The target is an aminotransferase class I/II-fold, pyridoxal phosphate-dependent enzyme from Streptomyces. The binder, an antibody Fv, covers a surface made of helical residues and the loop from Val55 to Glu62. That surface mixes charged residues (Arg45, Asp46, Glu54, Glu62, Glu120, Arg123, Arg127) with greasy or small ones (Leu49, Ala53, Pro56, Phe60, Ala126, Ala131). In the starting model the heavy chain sat mostly over the stretch from Leu49 to Glu62, while the light chain reached Arg123, Arg127 and their neighbors. All structures and binding effects described here were computed from structure; none was measured.

Residues are numbered sequentially along each chain. Each mutant was compared with the parent sequence, meaning the best design up to that point.

Target sequence: MAAAARVHNTANNVMNSAVQRAALTAVRECDEDVRAMAEDYGRRRDLMLHALAEVPGIHFAEPEGAFYVFPSYDIDLPSVQVVASLREHGIAVRPGSEFGARGEGHLRLSYAASPQSITEGVRRLARGLSALS

Starting binder, heavy chain then light chain: VH: DVQLQESGPSLVKPSQTLSLTCSVTGDSVGRKAWSWIRKFPGNRLEYMGYVLSPRLKDYNPSLKSRISITRDTSKNQYYLDLNSVTTEDTATYYCANGAFQYWGQGTLVTVSA VL: DIVLTQSPATLSVTPGNSVSLSCRASQSVDDDLHWYQQKSHESPRLLIKYADLLNSGIPSRFRGRGRGTRFRLSINSVETEDFGMYFCQQSYYFQRTFGGGTKLEIK

Co-folded model of the target and the binder:
């Protein structure tokens, strides 16, 4: 799985690339370390997707990017207000409007976080969205 | 308005497969999770699992060897298949959305020889 | 699995009086605890989300509270339409579980 770096072909940011640079160095030296890294990211992705699938008031297809999910929400508020109202969460949440006008009504969520942060962040997100409903 | 309706047989013989359909109106199958829950005699409720897409689904571990939940976005329906049923699978079966906010009317399925 | 224990199993009340139903979780579920009503021949109806958030369309006489392992549902001035079964349900753990229910009946 030298493929760990290749899986990150979509719009990566520098911070995600830094984590993958450490993994790429290991690839040149050991296949087992590369496979473990890729499986860990796959588990984090799956964890977030399963948690999000049951969150009320959001919709999405399967992930479109390597580290992000871009769900839409039912609440009739601008995405910047939704993010501001969510206060603190264990995962990075960005308003969809930062990604163009078509992104309004969406959130960008990162699963480049620890499994515990993903679990807590999705629970806080679900609670926050429910309170705004 | 979101509405769900279960359909399928009311009587199934032991060892057969129980197959139910949930028809959804007012919302889209395939963009959010859709669930199956059953209620046993004696009022015990059991979450069975959900489906969003062929790759995004999960099942109650106690049922995992026997259960399949699938969907058809063109018909806006999702399905329950429960294999190798016994009389202990007699229950009222409900379809519901992922948050359990909207429920179907429920359909009683009796497993009996 | 997380066990939710509801008490009492049956609660008899005269309309107009107030009641409180309990749900105890075997482990902390934070505030990821929800309440449902089910009347005879009807589907479950979501009343309270996340321990204390009233679901849309639910009368304000219903009130939830709690966090961690101990939760209560209160109904102020019970109406004749309120009789039926009440269930708690947790969503903190991936495997959702339900309480055994409390039957609210007329005294």
């Amino acid at each position: 799985m030298a493929a760990a770096a290749r899986v990150h072909n979509t719009a990566n940011n520098v911070m995600n690339s830094a984590v993958q640079r450490a993994a790429l160095t290991a690839v040149r030296e050991c296949d087992e370390d590369v496979r473990a890294m890729a499986e860990d990211y796959g588990r984090r992705r799956d964890l977030m997707l399963h948690a999000l699938a049951e969150v009320p008031g959001i919709h999405f297809a399967e992930p479109e990017g390597a580290f992000y999910v871009f769900p839409s929400y039912d609440i009739d508020l601008p995405s910047v207000q939704v993010v501001a109202s969510l206060r603190e969460h264990g995962i990075a949440v960005r308003p969809g409007s930062e990604f163009g006008a078509r992104g309004e009504g969406h959130l960008r969520l990162s699963y480049a976080a620890s499994p515990q942060s993903i679990t807590e962040g999705v629970r806080r997100l679900a609670r926050g969205l429910s309170a705004l409903s | 308005d979101v509405q769900l309706q279960e359909s399928g047989p009311s009587l199934v013989k032991p060892s057969q497969t129980l197959s139910l359909t949930c028809s959804v109106t007012g919302d889209s199958v395939g963009r959010k999770a859709w669930s199956w829950i059953r209620k046993f005699p004696g009022n015990r409720l059991e979450y069975m699992g959900y489906v969003l897409s062929p790759r995004l689904k999960d099942y109650n571990p106690s049922l995992k060897s026997r259960i399949s939940i699938t969907r058809d976005t063109s018909k806006n329906q999702y399905y329950l298949d429960l294999n190798s049923v016994t009389t202990e699978d007699t229950a009222t079966y409900y379809c519901a959305n992922g948050a359990f906010q909207y429920w179907g009317q429920g359909t009683l399925v009796t497993v009996s020889a | 699995d997380i066990v939710l224990t509801q008490s009492p199993a049956t609660l008899s009340v005269t309309p107009g009086n107030s009641v409180s139903l309990s749900c105890r979780a075997s482990q902390s579920v934070d505030d990821d605890l929800h309440w449902y009503q089910q009347k005879s021949h009807e589907s479950p109806r979501l009343l309270i989300k996340y321990a204390d958030l009233l679901n849309s369309g639910i009368p304000s006489r219903f009130r939830g509270r709690g966090r961690g392992t101990r939760f209560r549902l209160s109904i102020n001035s019970v109406e004749t339409e309120d009789f039926g079964m009440y269930f708690c349900q947790q969503s903190y753990y991936f495997q959702r579980t339900f309480g055994g229910g409390t039957k609210l009946e007329i005294k």

## Mutant 1: CDR-H1 and CDR-L2

The edits were heavy-chain Gly30→Val / light-chain Tyr50→His. Gly30 lay only lightly against target Phe60, whereas Tyr50 packed against target Ala126, Arg127 and Ser130. This binder was predicted to bind much more weakly than the parent sequence, which was kept. The model placed neither new side chain reliably. The smaller, more polar His ring may have covered less of the surface that Tyr50 had filled, though the two edits were not separated.

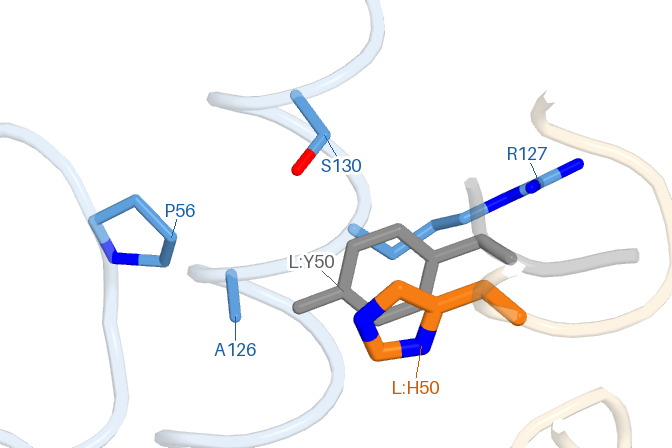
Computed close-up of light-chain Tyr50→His, with the old side chain in gray, the new one in orange and target residues Pro56, Ala126, Arg127 and Ser130 in blue. In every panel, a dashed line is a polar contact in that particular model; the text follows the consensus of the predictions, so the two can differ.

## Mutant 2: CDR-H1, CDR-H2 and CDR-L1

The edits were heavy-chain Arg31→Tyr / heavy-chain Leu56→Thr / light-chain Asp32→Lys. Arg31 packed on target His59 and shared a backbone-to-backbone hydrogen bond with Phe60. Leu56 rested on target Leu49, His50 and Phe60, and Asp32 formed a salt bridge with target Arg123. Together the edits gave a predicted affinity that was severely compromised, so the parent sequence stood. No new contacts could be assigned with confidence. A likely contributor was charge: Lys32 would put a positive group where an acid had faced Arg123.

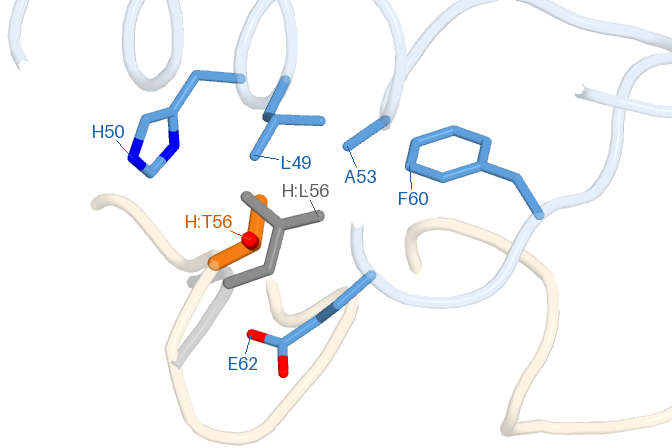
Heavy-chain Leu56→Thr laid onto the earlier design's pose, near target residues Leu49, His50, Ala53, Phe60 and Glu62.

## Mutant 3: CDR-H2 and CDR-L3

The edits were heavy-chain Leu56→Val / light-chain Phe94→Asp. Leu56 had the same hydrophobic contacts as before, and Phe94 made slight contact with target His50. Introducing the pair was predicted to lower affinity for the target, and the parent sequence was retained. The new side chains again lacked a dependable placement. Val is shorter than Leu and may have filled the site less well, but the Phe94 edit could equally have been responsible.

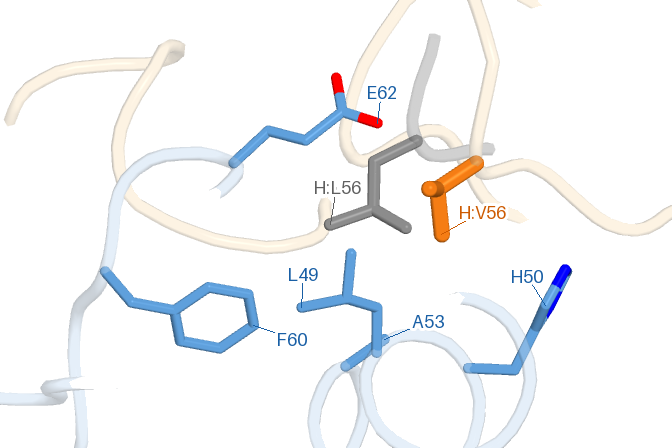
Heavy-chain Leu56→Val near target residues Leu49, His50, Ala53, Phe60 and Glu62.

## Mutant 4: CDR-H2, CDR-L1 and CDR-L3

The edits were heavy-chain Lys57→Ile / light-chain Asp31→Glu / light-chain Arg96→Lys. Lys57 merely grazed target His50, Asp31 was salt-bridged to target Arg127, and Arg96 both packed on and salt-bridged target Glu54. In the presence of these edits, predicted binding appeared enhanced, and the mutant became the parent sequence. Glu31 kept the salt bridge and also packed on Arg127, perhaps because its side chain is longer. Lys96 preserved both contacts with Glu54, and Ile57 still only grazed His50. Heavy-chain Leu56 gained packing on target Asp46, although heavy-chain Ala33 and Tyr47 lost hydrogen bonds to Ala53 and Glu54, respectively. The gain belonged to the set, not to any one edit.

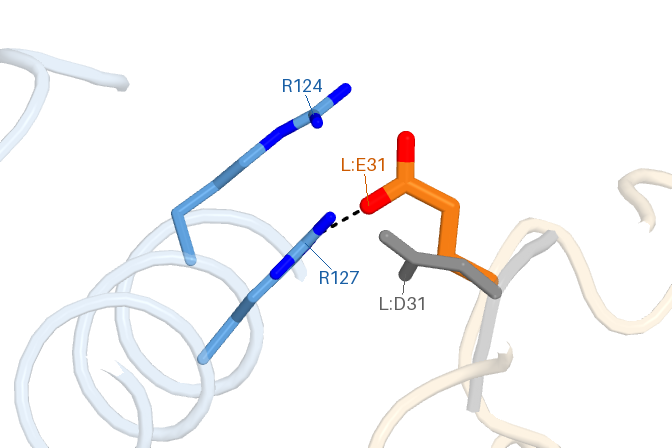
Light-chain Asp31→Glu near target residues Arg124 and Arg127.

## Mutant 5: CDR-H3

The edits were heavy-chain Gly98→Phe / heavy-chain Gln101→Glu. Gly98 lay lightly against target Ala53 and Glu54, and Gln101 touched Pro56 just as lightly. With both edits, the complex was predicted to be far less stable, and the parent sequence was unchanged. Neither replacement had a reliable modelled position. Phe is much larger than Gly and may have been hard to accommodate so close to the target.

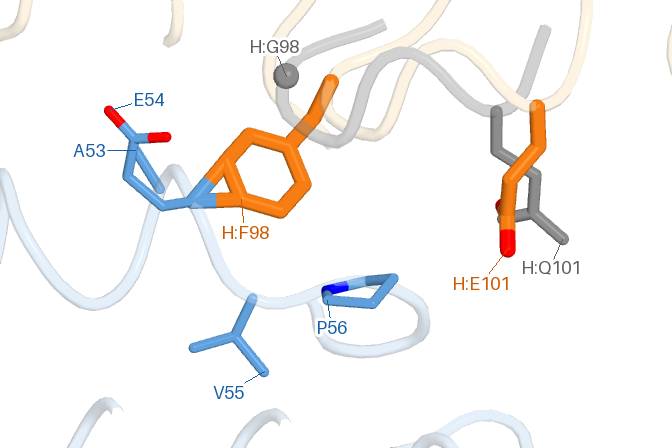
Heavy-chain Gly98→Phe / Gln101→Glu near target residues Ala53, Glu54, Val55 and Pro56.

## Mutant 6: CDR-H1 and CDR-H2

The edits were heavy-chain Arg31→His / heavy-chain Lys32→Gln / heavy-chain Ile57→Arg. In the parent sequence, Arg31 packed on target His59, held its backbone link to Phe60 and hydrogen-bonded to Ser72. Lys32 packed on His59, and Ile57 grazed His50. The mutant was predicted to be affinity-preserving, so the parent sequence carried on. His31 kept its contacts with His59 and Phe60 but lost Ser72; Gln32 touched the target only lightly, and Arg57 had no steady contact. A new hydrogen bond from heavy-chain Asp27 to His59 may have offset some of these losses.

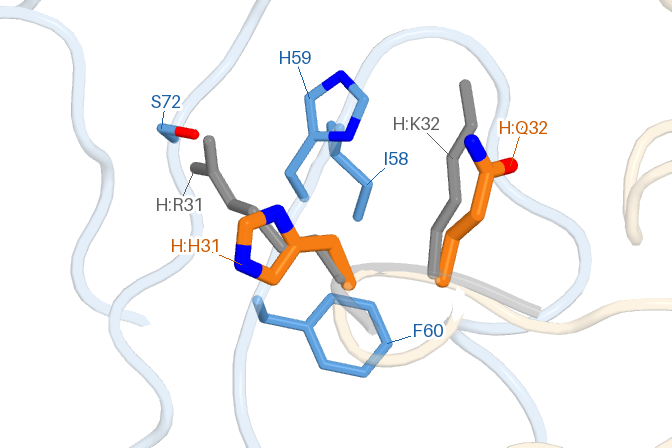
Heavy-chain Arg31→His / Lys32→Gln near target residues Ile58, His59, Phe60 and Ser72.

## Mutant 7: CDR-H2 and CDR-L2

The edits were heavy-chain Ile57→Tyr / light-chain Leu53→Gly. Ile57 made slight contact with target His50, while Leu53 packed on target Arg127, Ser130 and Ala131. This binder was predicted to bind more weakly than the parent sequence, which remained in place. Tyr57 still only brushed His50, and Gly53 made no steady contact. Removing the hydrophobic side chain at light-chain 53 probably contributed, even though heavy-chain Ala33 and Tyr47 regained hydrogen bonds to Ala53 and Glu54.

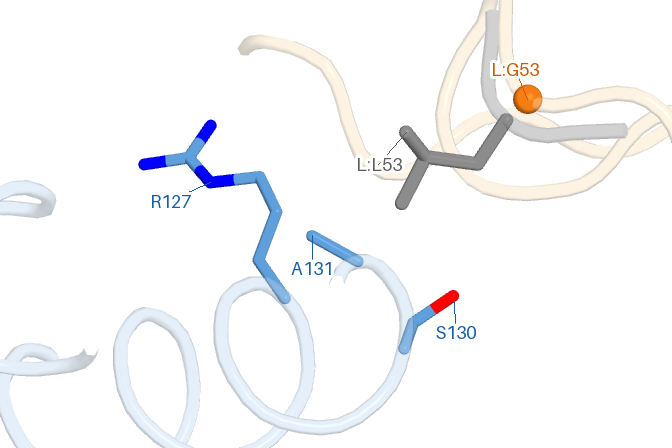
Light-chain Leu53→Gly near target residues Arg127, Ser130 and Ala131.

## Mutant 8: CDR-L1 and CDR-L2

The edits were light-chain Asp30→Tyr / light-chain Tyr50→Phe. Asp30 sat near target Glu120, a pairing of like charges, and Tyr50 packed on target Ala126, Arg127 and Ser130. The predicted affinity was badly compromised, and the parent sequence was kept. The model gave no trustworthy placement for either replacement. The known contacts do not explain the size of the loss: Phe keeps the aromatic ring, and Tyr30 removed an apparently unfavorable charge.

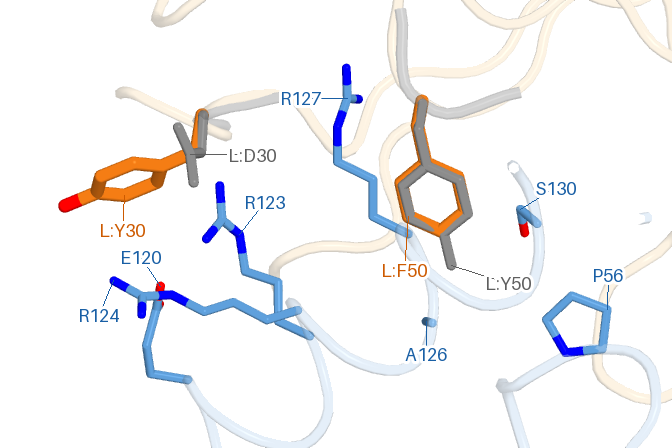
Light-chain Tyr50→Phe / Asp30→Tyr near target residues Pro56, Glu120, Arg123, Arg124, Ala126, Arg127 and Ser130.

## Mutant 9: CDR-H1 and CDR-L1

The edits were heavy-chain Arg31→Gln / light-chain Glu31→Gln. Arg31 touched target His59, Phe60 and Ser72, and Glu31 packed on and salt-bridged target Arg127. Introducing both was predicted to keep affinity about the same, and the parent sequence was not replaced. Gln31 of the heavy chain retained only the backbone link to Phe60, and Gln31 of the light chain hardly met Arg127, having no charge to pair with it. The contacts do not show why these losses cost so little.

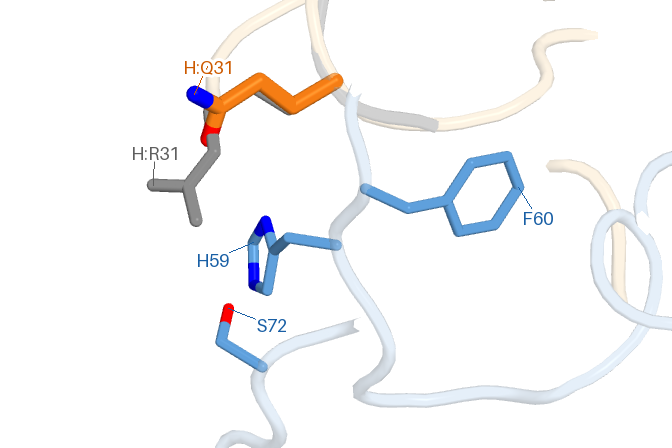
Heavy-chain Arg31→Gln near target residues His59, Phe60 and Ser72.

## Mutant 10: CDR-H2, CDR-H3 and CDR-L2

The edits were heavy-chain Ser53→Arg / heavy-chain Ala99→Ser / light-chain Leu53→Ile. Heavy-chain Ser53 hydrogen-bonded to target Glu62, Ala99 packed on Pro56, and light-chain Leu53 packed on Arg127, Ser130 and Ala131. With these edits, predicted binding appeared diminished, and the parent sequence stayed. Arg53 formed a salt bridge with Glu62 but came near target Arg45, whose like charge may have offset the benefit. Ser99 still packed on Pro56, while Ile53 kept Ser130 and Ala131 but not Arg127.

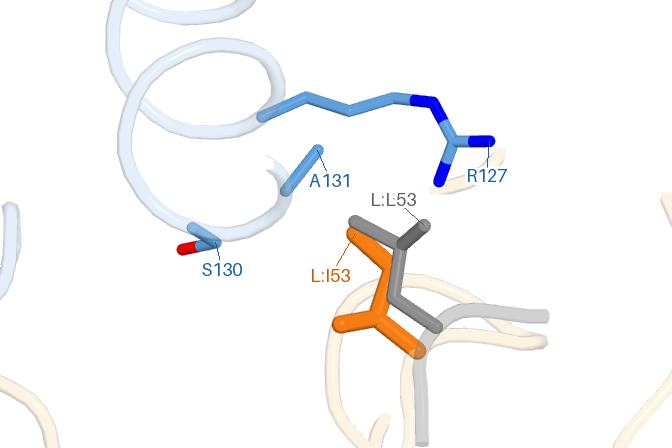
Light-chain Leu53→Ile near target residues Arg127, Ser130 and Ala131.

## Mutant 11: CDR-H1 and CDR-H3

The edits were heavy-chain Val29→Ile / heavy-chain Gly98→Ala. Val29 had no steady contact with the target, and Gly98 only skimmed Ala53 and Glu54. With both in place, the complex was predicted to be more stable, and this mutant became the parent sequence. The edited positions themselves touched the target no more than before. Elsewhere, heavy-chain Arg31 packed on Phe60 and Gln101 on Pro56, while light-chain Lys49 lost its contacts with Ser130. The added heavy-chain packing may have helped, but the contacts do not show which edit mattered.

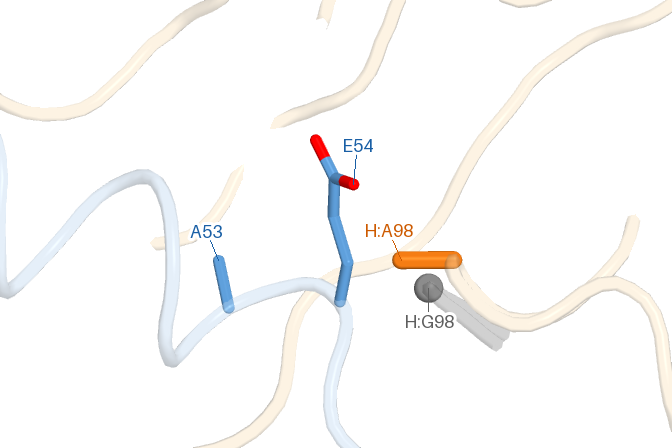
Heavy-chain Gly98→Ala near target residues Ala53 and Glu54.

## Mutant 12: CDR-H1 and CDR-L2

The edits were heavy-chain Lys32→Asn / light-chain Leu53→Ile. Lys32 packed on target His59, and Leu53 packed on Arg127, Ser130 and Ala131. The mutant was predicted to be affinity-enhancing and became the parent sequence. Asn32 kept its packing on His59 and added a hydrogen bond to it, a plausible source of the gain. Ile53 again held Ser130 and Ala131 without Arg127. Heavy-chain Leu52 also gained packing on Leu49, and light-chain Tyr50 on Pro56.

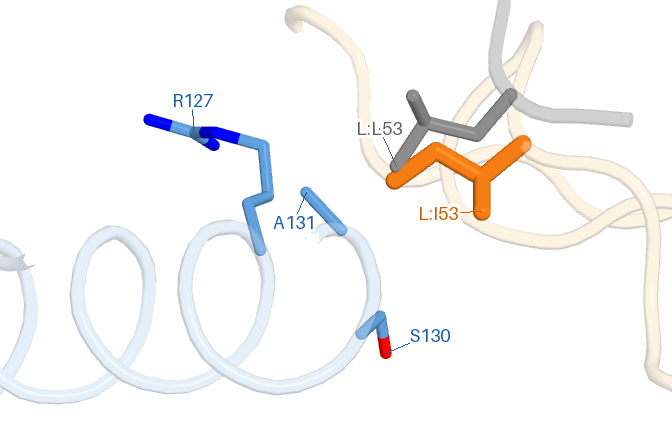
Light-chain Leu53→Ile in the later parent sequence, near target residues Arg127, Ser130 and Ala131.

## Mutant 13: CDR-H1 and CDR-H2

The edits were heavy-chain Asn32→Asp / heavy-chain Leu56→Phe. Asn32 packed on and hydrogen-bonded to target His59; Leu56 packed on Asp46, Leu49, His50 and Glu62. This binder was predicted to bind far more weakly than the parent sequence, which was retained. Phe56 reached the same four residues, but Asp32 only skimmed Ala53 and His59. Loss of the hydrogen bond to His59 may have contributed.

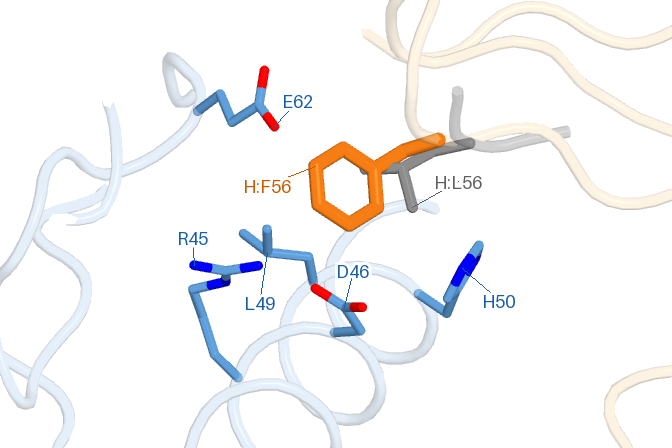
Heavy-chain Leu56→Phe near target residues Arg45, Asp46, Leu49, His50 and Glu62.

## Mutant 14: CDR-H1, CDR-H2 and CDR-H3

The edits were heavy-chain Gly30→Tyr / heavy-chain Ile57→Met / heavy-chain Ala99→Leu. Gly30 lay lightly against target Phe60 and Ala61, Ile57 grazed His50, and Ala99 packed on Pro56. The predicted affinity was severely compromised, leaving the parent sequence in place. Tyr30 packed on Ala61, Met57 still grazed His50 and Leu99 still met Pro56. However, heavy-chain Gln101 and light-chain Tyr50 both lost Pro56, possibly because the larger side chains disturbed the surrounding fit.

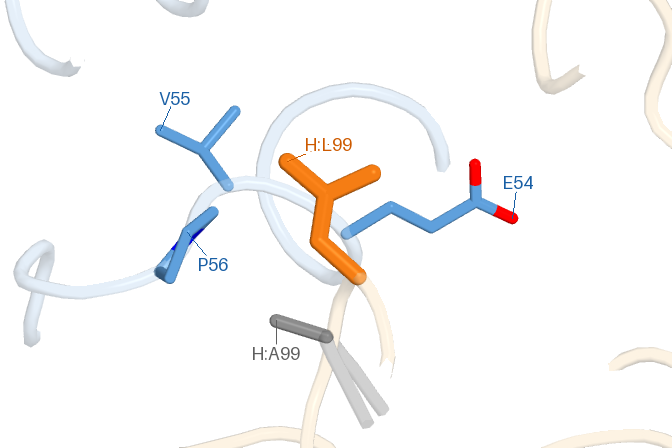
Heavy-chain Ala99→Leu near target residues Glu54, Val55 and Pro56.

## Mutant 15: light-chain framework and CDR-L2

The edits were light-chain Lys49→Gln / light-chain Tyr50→Ile. Lys49 touched target Ser130 and Ser133 lightly, whereas Tyr50 packed on Pro56, Ala126, Arg127 and Ser130. Introducing the pair was predicted to lower affinity sharply, and the parent sequence stood. Gln49 gained a hydrogen bond to Ser130. Ile50 kept Ala126 and Arg127, with a hydrogen bond from its own backbone to Arg127, but lost Pro56 and Ser130. Ile has no aromatic ring, which may explain the reduced coverage.

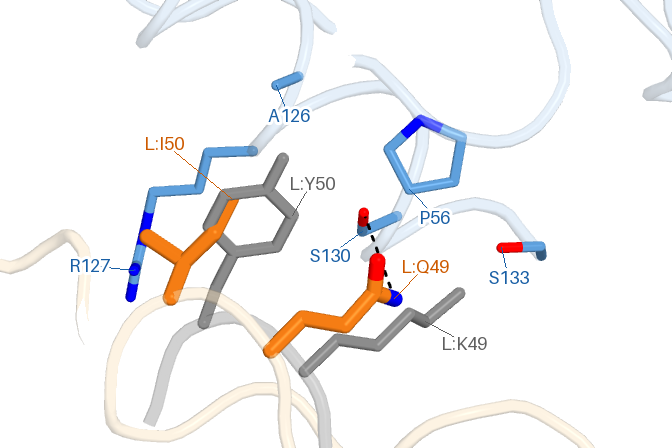
Light-chain Tyr50→Ile / Lys49→Gln near target residues Pro56, Ala126, Arg127, Ser130 and Ser133.

## Mutant 16: CDR-H1 and CDR-H3

The edits were heavy-chain Asn32→Lys / heavy-chain Ala98→Gly, each restoring the residue of the starting binder. Asn32 packed on and hydrogen-bonded to target His59, and Ala98 skimmed Ala53 and Glu54. In their presence, predicted binding appeared greatly diminished, and the parent sequence was unchanged. Lys32 still packed on His59 but without the hydrogen bond, a loss that may have mattered. Gly98 touched the same residues as Ala98, so its share remained unclear.

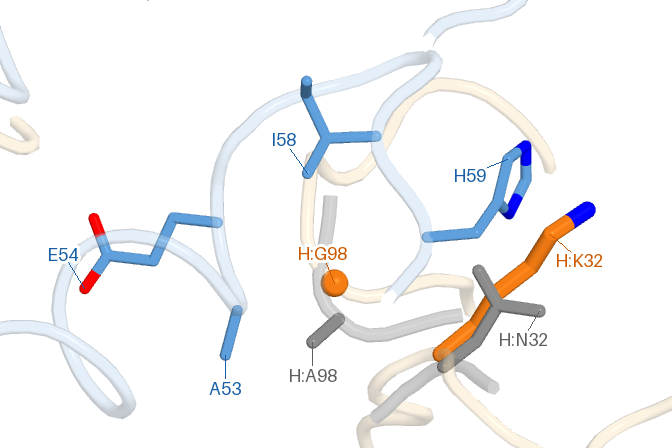
Heavy-chain Asn32→Lys / Ala98→Gly near target residues Ala53, Glu54, Ile58 and His59.

## Mutant 17: CDR-H1, CDR-H3 and CDR-L1

The edits were heavy-chain Gly30→Gln / heavy-chain Ala99→Val / light-chain Asp32→Leu. Gly30 lightly met target Phe60 and Ala61, Ala99 packed on Pro56, and Asp32 was salt-bridged to Arg123. With all three, the complex was predicted to be far less stable, and the parent sequence was kept. Val99 spread over Glu54, Val55 and Pro56, yet Leu32 could only pack on Arg123. Loss of that charge pairing was a likely contributor.

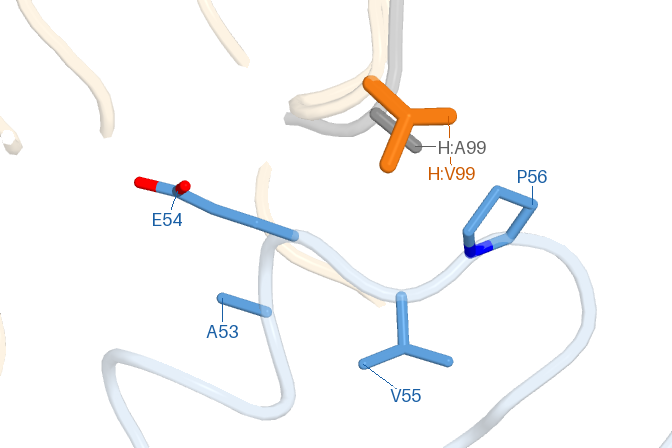
Heavy-chain Ala99→Val near target residues Ala53, Glu54, Val55 and Pro56.

## The final design and what this target wants

The overall best was mutant 12, predicted to bind far more strongly than the starting binder, with moderate confidence in its modelled interface.

Final binder, heavy chain then light chain: VH: DVQLQESGPSLVKPSQTLSLTCSVTGDSIGRNAWSWIRKFPGNRLEYMGYVLSPRLIDYNPSLKSRISITRDTSKNQYYLDLNSVTTEDTATYYCANAAFQYWGQGTLVTVSA VL: DIVLTQSPATLSVTPGNSVSLSCRASQSVDEDLHWYQQKSHESPRLLIKYADILNSGIPSRFRGRGRGTRFRLSINSVETEDFGMYFCQQSYYFQKTFGGGTKLEIK

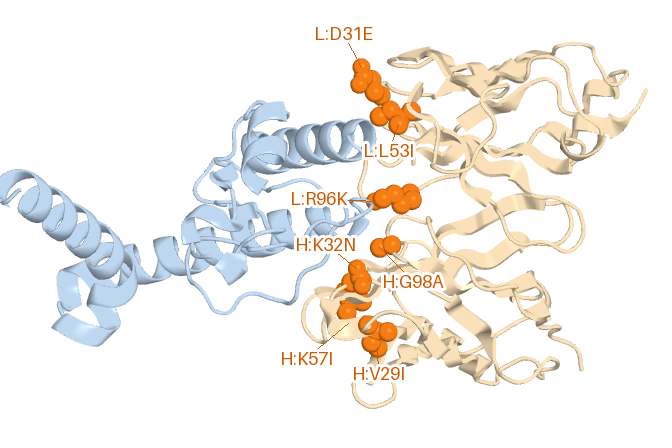
The whole final complex, with the target in pale blue, the binder in pale orange and the side chains that differ from the start as orange spheres.

The predictions favored a light chain that meets the target's arginines with acids: Asp32 for Arg123, and Asp or Glu at 31 for Arg127. Position 31 was more forgiving, since Gln was tolerated there alongside another edit. Both replacements of Asp32, by Lys and Leu, appeared in much weaker mutants. Across the interface, Lys or Arg at light-chain 96 suited target Glu54.

Light-chain Tyr50 was best left alone, as His, Phe and Ile all accompanied large losses. Its neighbor at 53 favored a branched hydrophobic side chain over Gly; Ile appeared in both a weaker and a stronger mutant, so its own effect was uncertain.

On the heavy chain, Asn32 was favored for its hydrogen bond to His59, and Leu56 for its hydrophobic contacts: Thr, Val and Phe there all came with losses. Small residues were favored in tight places, with Gly at 30 and Ala at 98 and 99. Position 31 tolerated His and Gln. Ser53, facing Glu62, had no better replacement among those tried.

The predictions therefore advised against bulk at heavy-chain 30, 98 and 99, against losing the acid opposite Arg123, and against trading away Tyr50. Because every mutant combined edits, these preferences remain inferences about positions, not proven single-residue effects.